Scientist: This site on a copper-binding protein from Gammaproteobacteria poses a mixed problem: a binder must cover a hydrophobic patch of tryptophan and methionine while accommodating charged loops beside it.

The target sequence is: KPGTVHTVATAQAVGVITAIDTKENILTLDHEAIPAIKWPAMTMGFKVADPALLNGLTVGEKVDFELKIEGESQIIVAVKKSS

The starting design, a 94-residue helical minibinder, is: SGSSAGENEDMKRWIRETVRENPELARIVREVIREMMEEARRRGISYREALREVARRKLEEYAEDEEAEGLLLLFLAMPDGFVEFAEEELERMR

Predicted starting complex, target first:
């Protein structure tokens, strides 16, 4: 897009699920550092783009997840159990 | 709802460490605090609302600076943590 450039459109991340909110579609993760966006390891919640991504997930699971950066938002667009 | 108290404390700790270790990011943090205050005063809005506008503008300004972009995205993702940090810093400066 001419005139506006986002350095990173998506970021791959890893974390352990600490909470699942199916009403607000929020996945809370104790995540490892996310190098693509220079974020440290921390625990925070993320909106999930598709509620179906929460199916089969449980608190305590380690997951690989993908964040999509859209303007000011960081939204989970993919989740896969690790290993 | 917003971030938890523990999440805000973790974020504030990380910001302090970042400011201590990275002078360019420290400058950006100071710019955001100052502009957030000015925006809030000028528009009569909360620091949280002002931060959103300032950080969005700074993201465009620093679009090719990966570290600055990551920092600003984190402020937008956890605005309450940054506002708490900023309020504590402003109080210390008084």
């Amino acid at each position: 897009k001419p005139g506006t450039v986002h350095t990173v459109a998506t970021a791959q991340a890893v974390g352990v699920i600490t909470a699942i909110d199916t009403k607000e579609n929020i996945l809370t993760l104790d995540h490892e550092a996310i190098p693509a966006i220079k974020w440290p390891a921390m625990t925070m919640g993320f909106k999930v783009a598709d509620p179906a991504l929460l199916n089969g997930l449980t608190v305590g699971e380690k997951v690989d997840f993908e964040l999509k950066i859209e303007g000011e938002s960081q939204i989970i667009v993919a989740v896969k159990k690790s290993s | 709802s917003g971030s938890s108290a523990g999440e805000n404390e973790d974020m504030k700790r990380w910001i302090r460490e970042t400011v201590r270790e990275n002078p360019e990011l420290a400058r950006i943090v100071r710019e955001v605090i100052r502009e957030m205050m000015e925006e809030a005063r000028r528009r009569g809005i909360s620091y949280r609302e002002a931060l959103r506008e300032v950080a969005r503008r700074k993201l465009e300004e620093y679009a090719e600076d990966e570290e600055a972009e990551g920092l600003l995205l984190l402020f937008l993702a956890m605005p309450d943590g940054f506002v708490e940090f900023a309020e504590e810093e402003l109080e210390r400066m008084r």

How do they meet?

Colleague: All structures and outcomes here are computed predictions rather than measurements, and real binding may differ. Binder helix 4 and the following loop lay Leu73, Leu74, Ala77 and Met78 over target Trp39, Met42, Met44 and Ile69, while binder Gly70 makes a backbone hydrogen bond to that tryptophan. Helix 1 touches target Pro40 and Thr43. Binder Glu66 and Arg52 form salt bridges with target Lys38 and Glu72, respectively.

Scientist: Call the best design at each point the parent. What does N8R do in helix 1?

Colleague: It is predicted to be tolerated, with no gain, so the parent stays. Neither asparagine nor the longer, charged arginine makes lasting contact with the target.

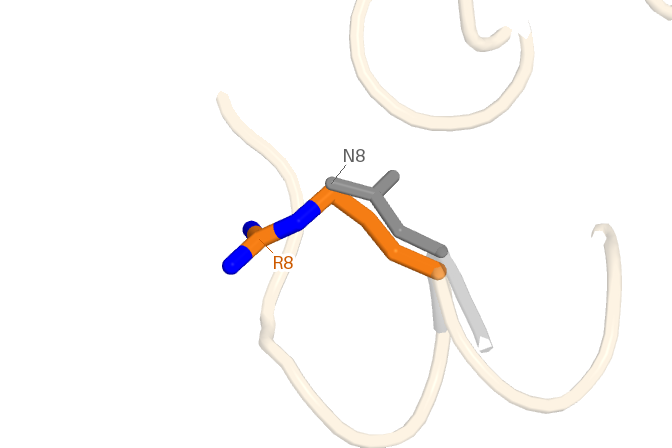
N8R is shown with no target residue near enough to draw; close-ups use gray for old side chains, orange for new ones and blue for the target. Throughout, dashed lines are the polar contacts of just the one model drawn; a bond that most other predictions lack is treated as absent in the text.

Scientist: What about M11K/E66F/E67Q, in helices 1 and 4?

Colleague: That variant underperforms badly in silico and cannot be placed reliably on the target. In the parent, Met11 grazes target Met42, while Glu66 and Glu67 meet target Lys38. Removing both negative charges beside a lysine may hurt, but so may the new charge at position 11.

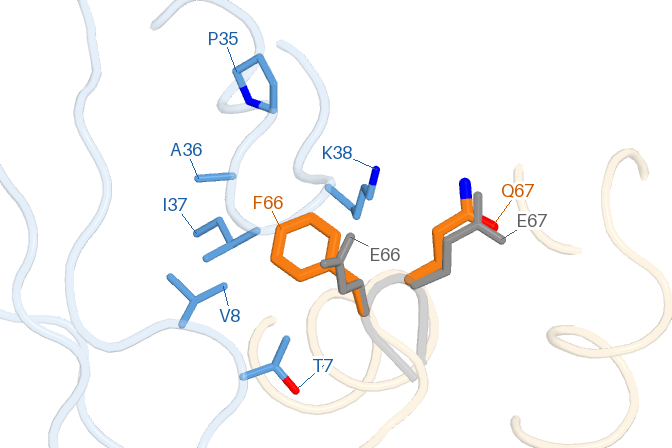
E66F/E67Q is overlaid on the parent's pose, near target Pro35, Ala36, Ile37 and Lys38.

Scientist: And R56L/L73H/M78Q?

Colleague: It outperforms the parent in silico, and all three substitutions are carried forward. On binder helix 3, Leu56 rests against target Glu72, as arginine does. On helix 4, His73 keeps the leucine's contact with target Ile69 but loses Trp39. In the loop, Gln78 only brushes the target methionines that Met78 lies against, while binder Ala77 gains contact with target Met44 and Gln74. Helix 4 may settle more favorably, though no substitution can take the credit alone.

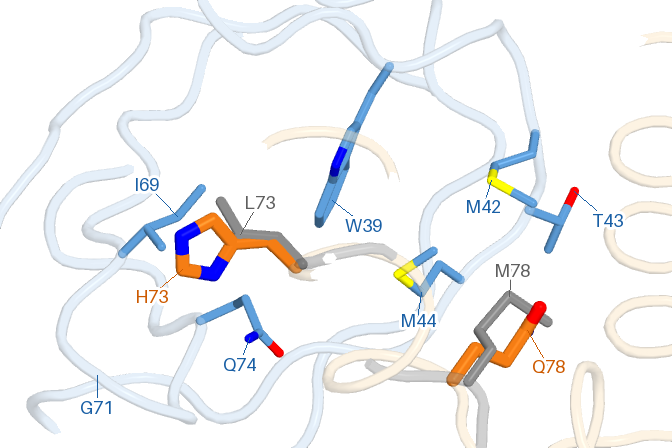
L73H/M78Q is shown with target Trp39, Met42, Met44, Ile69 and Gln74.

Scientist: How does E67D fare on this new parent?

Colleague: It comes out about level and is not kept. Binder Glu67 lies against target Lys38, which the shorter aspartate scarcely reaches. With the charge retained, that close contact seems dispensable.

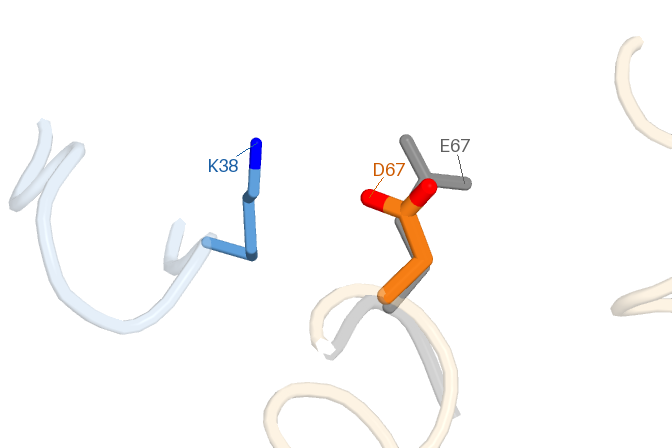
E67D is shown beside target Lys38.

Scientist: What happens with G81V in helix 5?

Colleague: The variant is a poorer predicted binder. Neither residue steadily touches the target, so contacts don't explain it. A branched valine may suit the local backbone less well than glycine.

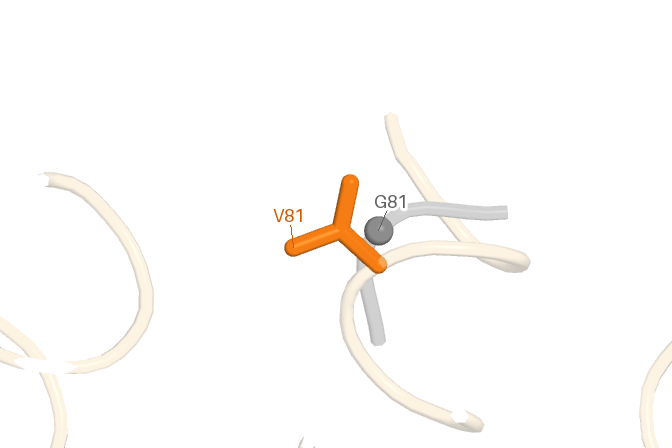
G81V is shown with no target residue close enough to draw.

Scientist: What of D10E/E66P/L76K?

Colleague: It underperforms in silico, despite new contacts. Binder Asp10 only skims target Thr43, whereas Glu10 hydrogen-bonds to its backbone and touches target Met42. Binder Lys76 keeps the leucine's contact with target Glu72 and adds a hydrogen bond to the backbone of Gly71. However, binder Pro66 touches target Lys38 without the salt bridge, and binder Arg52 loses its packing against target Glu72. Those losses, or proline's backbone constraints, may outweigh the gains.

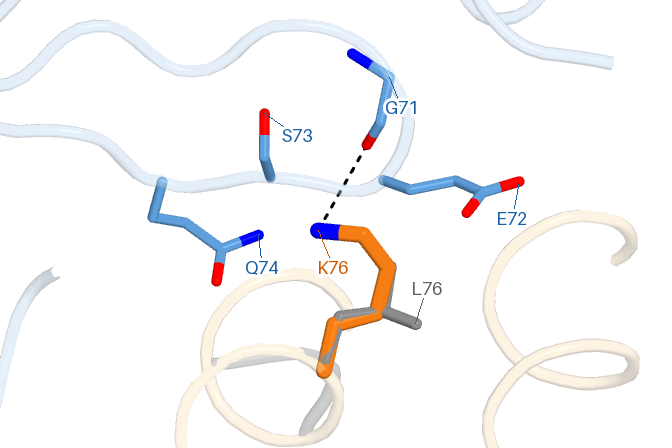
L76K is shown with target Gly71, Glu72, Ser73 and Gln74.

Scientist: S4G/L56R/H73L restores two starting residues and alters the N-terminal loop. What follows?

Colleague: A much poorer predicted binder. Binder Arg56 still meets target Glu72 and binder Leu73 regains target Trp39, but binder Ala77 no longer nestles against target Gln74. Position 4 has no stable contact either way, so I suspect Leu56, His73 or both help seat the binder.

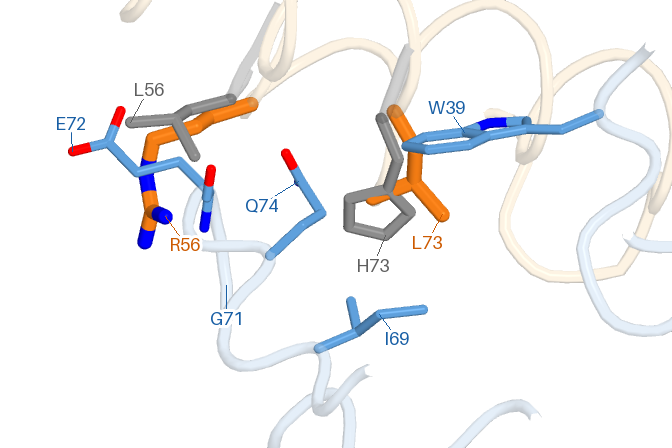
L56R/H73L is shown with target Trp39, Ile69, Glu72 and Gln74.

Scientist: How about R52M/E66R/L76I, in helices 3 and 4?

Colleague: The combination is predicted to be severely damaging. Binder Met52 and Ile76 still touch target Glu72, but the salt bridge from Arg52 is gone. Binder Arg66 hardly reaches target Lys38 and replaces an attractive charge with a repulsive one. Lost charge pairing is a plausible cause, although isoleucine's shape could contribute.

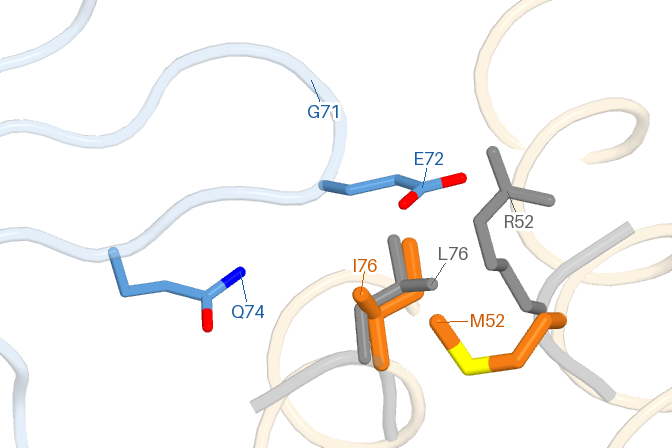
R52M/L76I is shown with target Gly71, Glu72 and Gln74.

Scientist: What does A77S do in helix 4?

Colleague: It underperforms by a wide margin in silico. Binder Ala77 fits against target Trp39, Met44 and Gln74, with a backbone hydrogen bond to that glutamine. Serine still touches the tryptophan and glutamine but loses the methionine and the hydrogen bond. Its hydroxyl is probably costly to bury where a methyl group fits well.

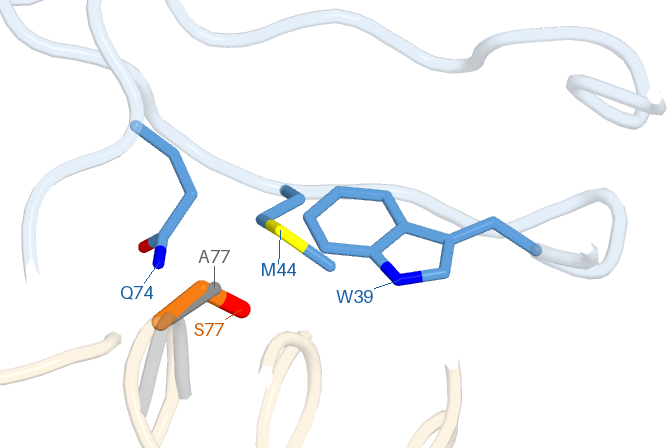
A77S is shown with target Trp39, Met44 and Gln74.

Scientist: And E64W/L74W/L76N?

Colleague: This is a far poorer predicted binder, with no dependable placement. In the parent, Leu74 sits against target Trp39, Pro40, Met42 and Met44, Leu76 meets target Glu72, and loop residue Glu64 has no steady partner on the target. Tryptophan at 74 may crowd the patch, while asparagine at 76 removes nonpolar surface, but their effects can't be separated.

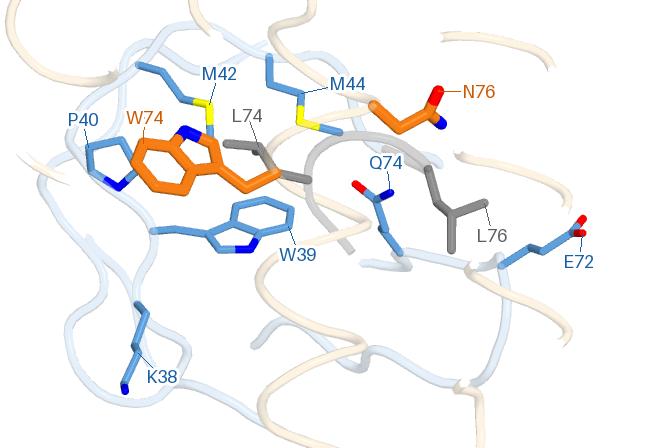
L74W/L76N is shown with target Trp39, Pro40, Met42, Met44 and Glu72.

Scientist: Where does M11Q/R52H/L74I land?

Colleague: It is predicted to be highly damaging, and how it would dock is uncertain. It alters binder Met11, which lies on target Met42, removes the arginine that pairs with target Glu72, and puts a beta-branched side chain over the hydrophobic patch. Any of these could be responsible.

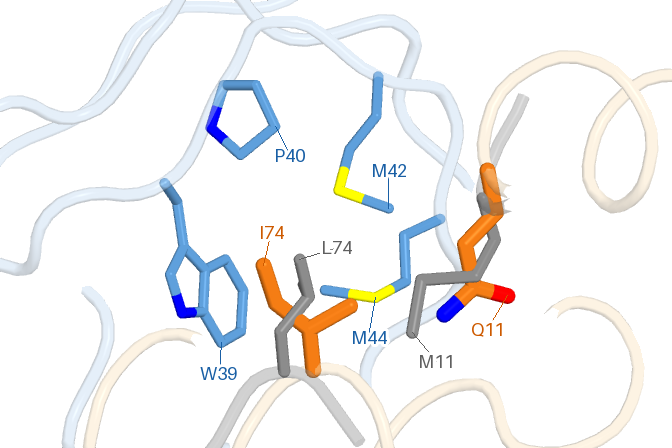
M11Q/L74I is shown with target Trp39, Pro40, Met42 and Met44.

Scientist: What about L56T alone?

Colleague: It underperforms the parent in silico. Binder Leu56 leans on target Glu72, whereas threonine only just reaches it. Arginine also makes that contact, which suggests that side-chain reach matters here.

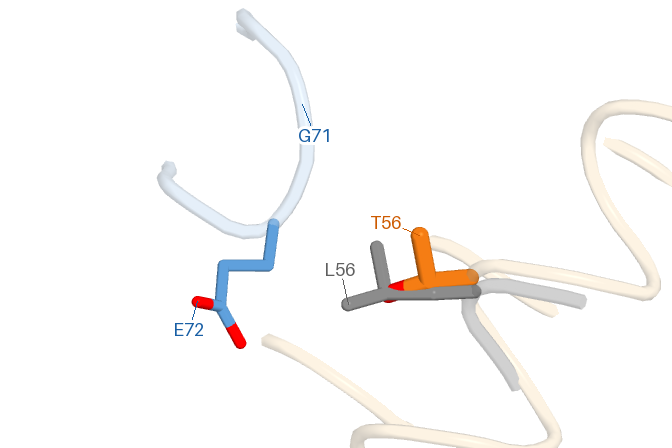
L56T is shown with target Gly71 and Glu72.

Scientist: And L76F?

Colleague: Predicted binding is much poorer. Phenylalanine still contacts target Glu72, and binder His73 gains hydrogen bonds with target Gly71 and Gln74, but binder Leu74 loses target Met42. The larger ring may shift helix 4 toward that loop at the expense of the hydrophobic patch.

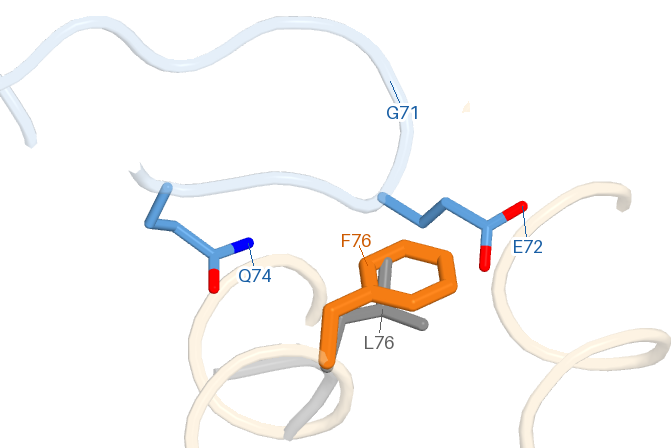
L76F is shown with target Gly71, Glu72 and Gln74.

Scientist: What does L74A do?

Colleague: It is predicted to be advantageous, and this variant becomes the parent. Where leucine touches target Trp39, Pro40, Met42 and Met44, alanine keeps only the tryptophan. Binder Ala77 loses target Trp39, but binder Trp14, on helix 1, now reaches target Trp39 and Met42. Binder His73 also gains a backbone hydrogen bond to target Gln74. The smaller side chain seems to make room for a neighboring helix to cover the patch.

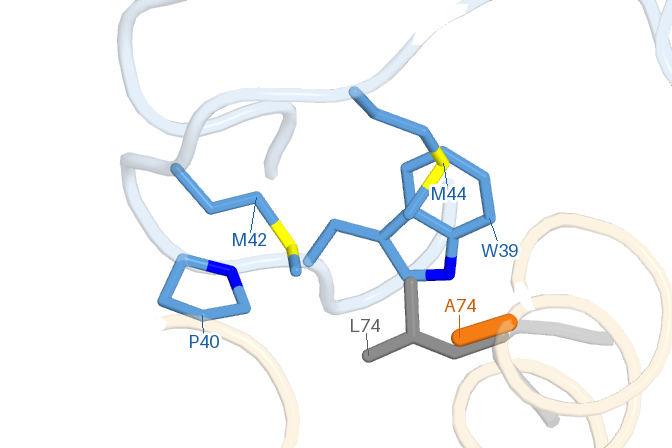
L74A is shown with target Trp39, Pro40, Met42 and Met44.

Scientist: How does G2S/T18M/E67D compare with that parent?

Colleague: It is a poorer predicted binder. Binder positions 2, in the N-terminal loop, and 18, in helix 1, make no lasting target contact before or after. Aspartate at 67 again loosens contact with target Lys38. The contacts offer no clear explanation.

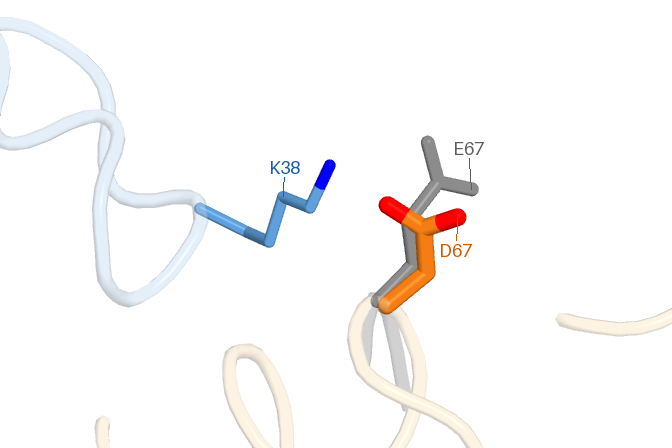
The E67D substitution of this variant is shown beside target Lys38.

Scientist: And E67D by itself, on the same parent?

Colleague: It is predicted to be tolerated, and the parent is unchanged. Contact with target Lys38 fades in the same way, so the preceding setback probably involves G2S, T18M or the combination.

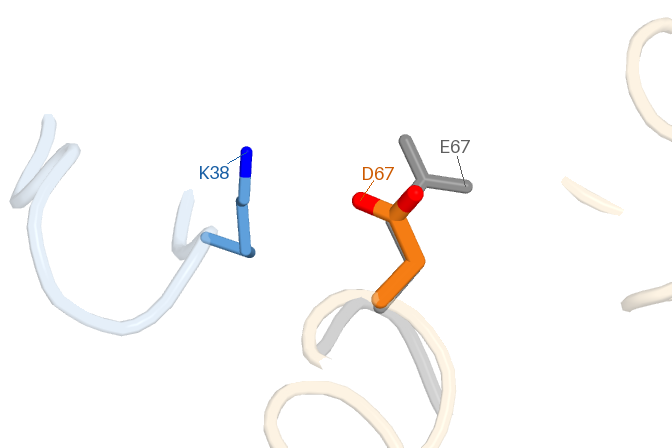
E67D alone is shown beside target Lys38.

Scientist: What happens with D10W in helix 1?

Colleague: It underperforms sharply in silico, leaving no trustworthy bound arrangement. In this parent, Asp10 touches target Met42 and hydrogen-bonds to the backbone of target Thr43. Tryptophan cannot accept a hydrogen bond as aspartate does, and is probably too bulky beside that strand.

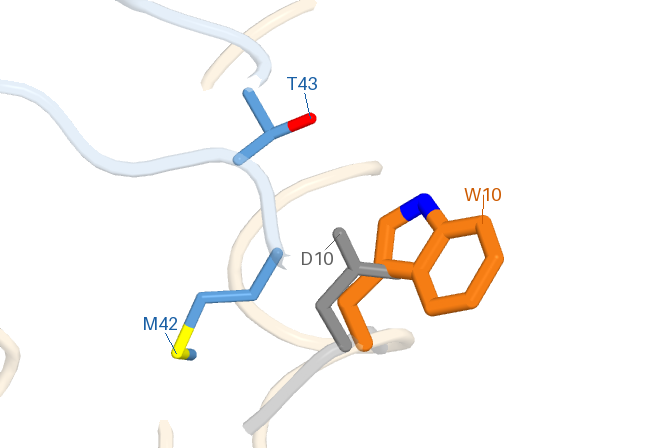
D10W is overlaid on the parent's pose, with target Met42 and Thr43.

Scientist: What about V83P in helix 5?

Colleague: It is predicted to be very damaging. Neither residue has a steady target contact, so the cause is likely indirect. Proline lacks the backbone hydrogen a helix needs and may distort the binder's fold.

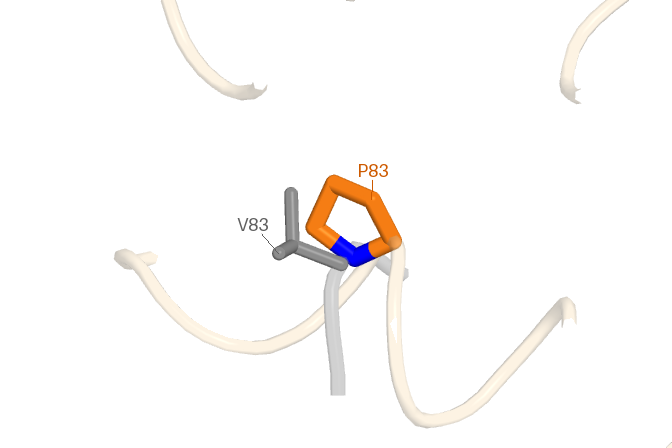
V83P is shown with the parent laid onto the variant's pose and no target residue near enough to draw.

Scientist: And E7L/D10M/G70L?

Colleague: That variant is a far poorer predicted binder, and its position on the target is unresolved. In the parent, Glu7 lies along target Thr43 and Met44, Asp10 bonds to the target's backbone, and Gly70 bonds to target Trp39. Methionine at 10 gives up the carboxylate, and leucine at 70 may block helix 4's close approach, though neither effect is isolated.

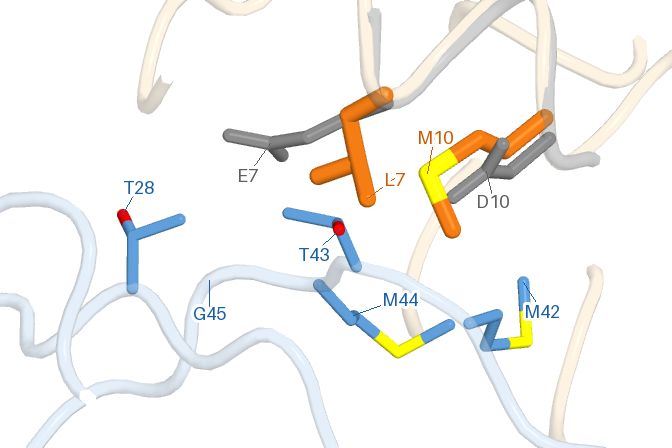
E7L/D10M is overlaid on the parent's pose, with target Thr28, Met42, Thr43, Met44 and Gly45.

Scientist: Which design is best overall?

Colleague: The one carrying R56L/L73H/L74A/M78Q. It outperforms the start in silico, and its interface is predicted with confidence.

Its sequence is: SGSSAGENEDMKRWIRETVRENPELARIVREVIREMMEEARRRGISYREALREVALRKLEEYAEDEEAEGLLHAFLAQPDGFVEFAEEELERMR

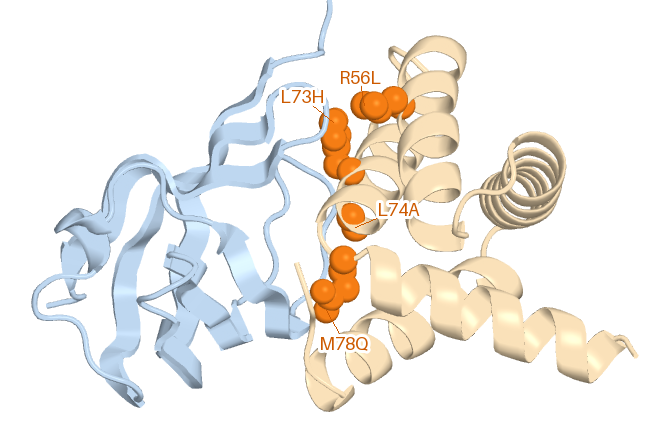
The final complex shows the target in pale blue and the binder in pale orange, with side chains that differ from the start as orange spheres.

Scientist: So what does this target want from a binder?

Colleague: The predictions favor small side chains where helix 4 crosses the hydrophobic patch: binder Gly70 and Ala74 at target Trp39, and binder Ala77 against target Met44 and Gln74. Larger nonpolar groups come from helix 1, with Trp14 over target Trp39, Pro40 and Met42, and binder Met11 beside that methionine. Binder Glu7 and Asp10 line the target strand, the aspartate bonding to the backbone of Thr43.

Around the patch, they favor complementary charges, with binder Glu66 facing target Lys38 and binder Arg52 facing target Glu72, although those positions change only alongside others. Leucines at binder 56 and 76 suit the same glutamate, binder His73 meets target Ile69 and Gln74, and either acidic residue serves at binder 67.

They argue against serine at 77, threonine at 56, and bulky aromatic rings at 10 or 76. Even away from the interface, they disfavor valine at 81 and proline at 83, probably because the contacting helices depend on the fold behind them.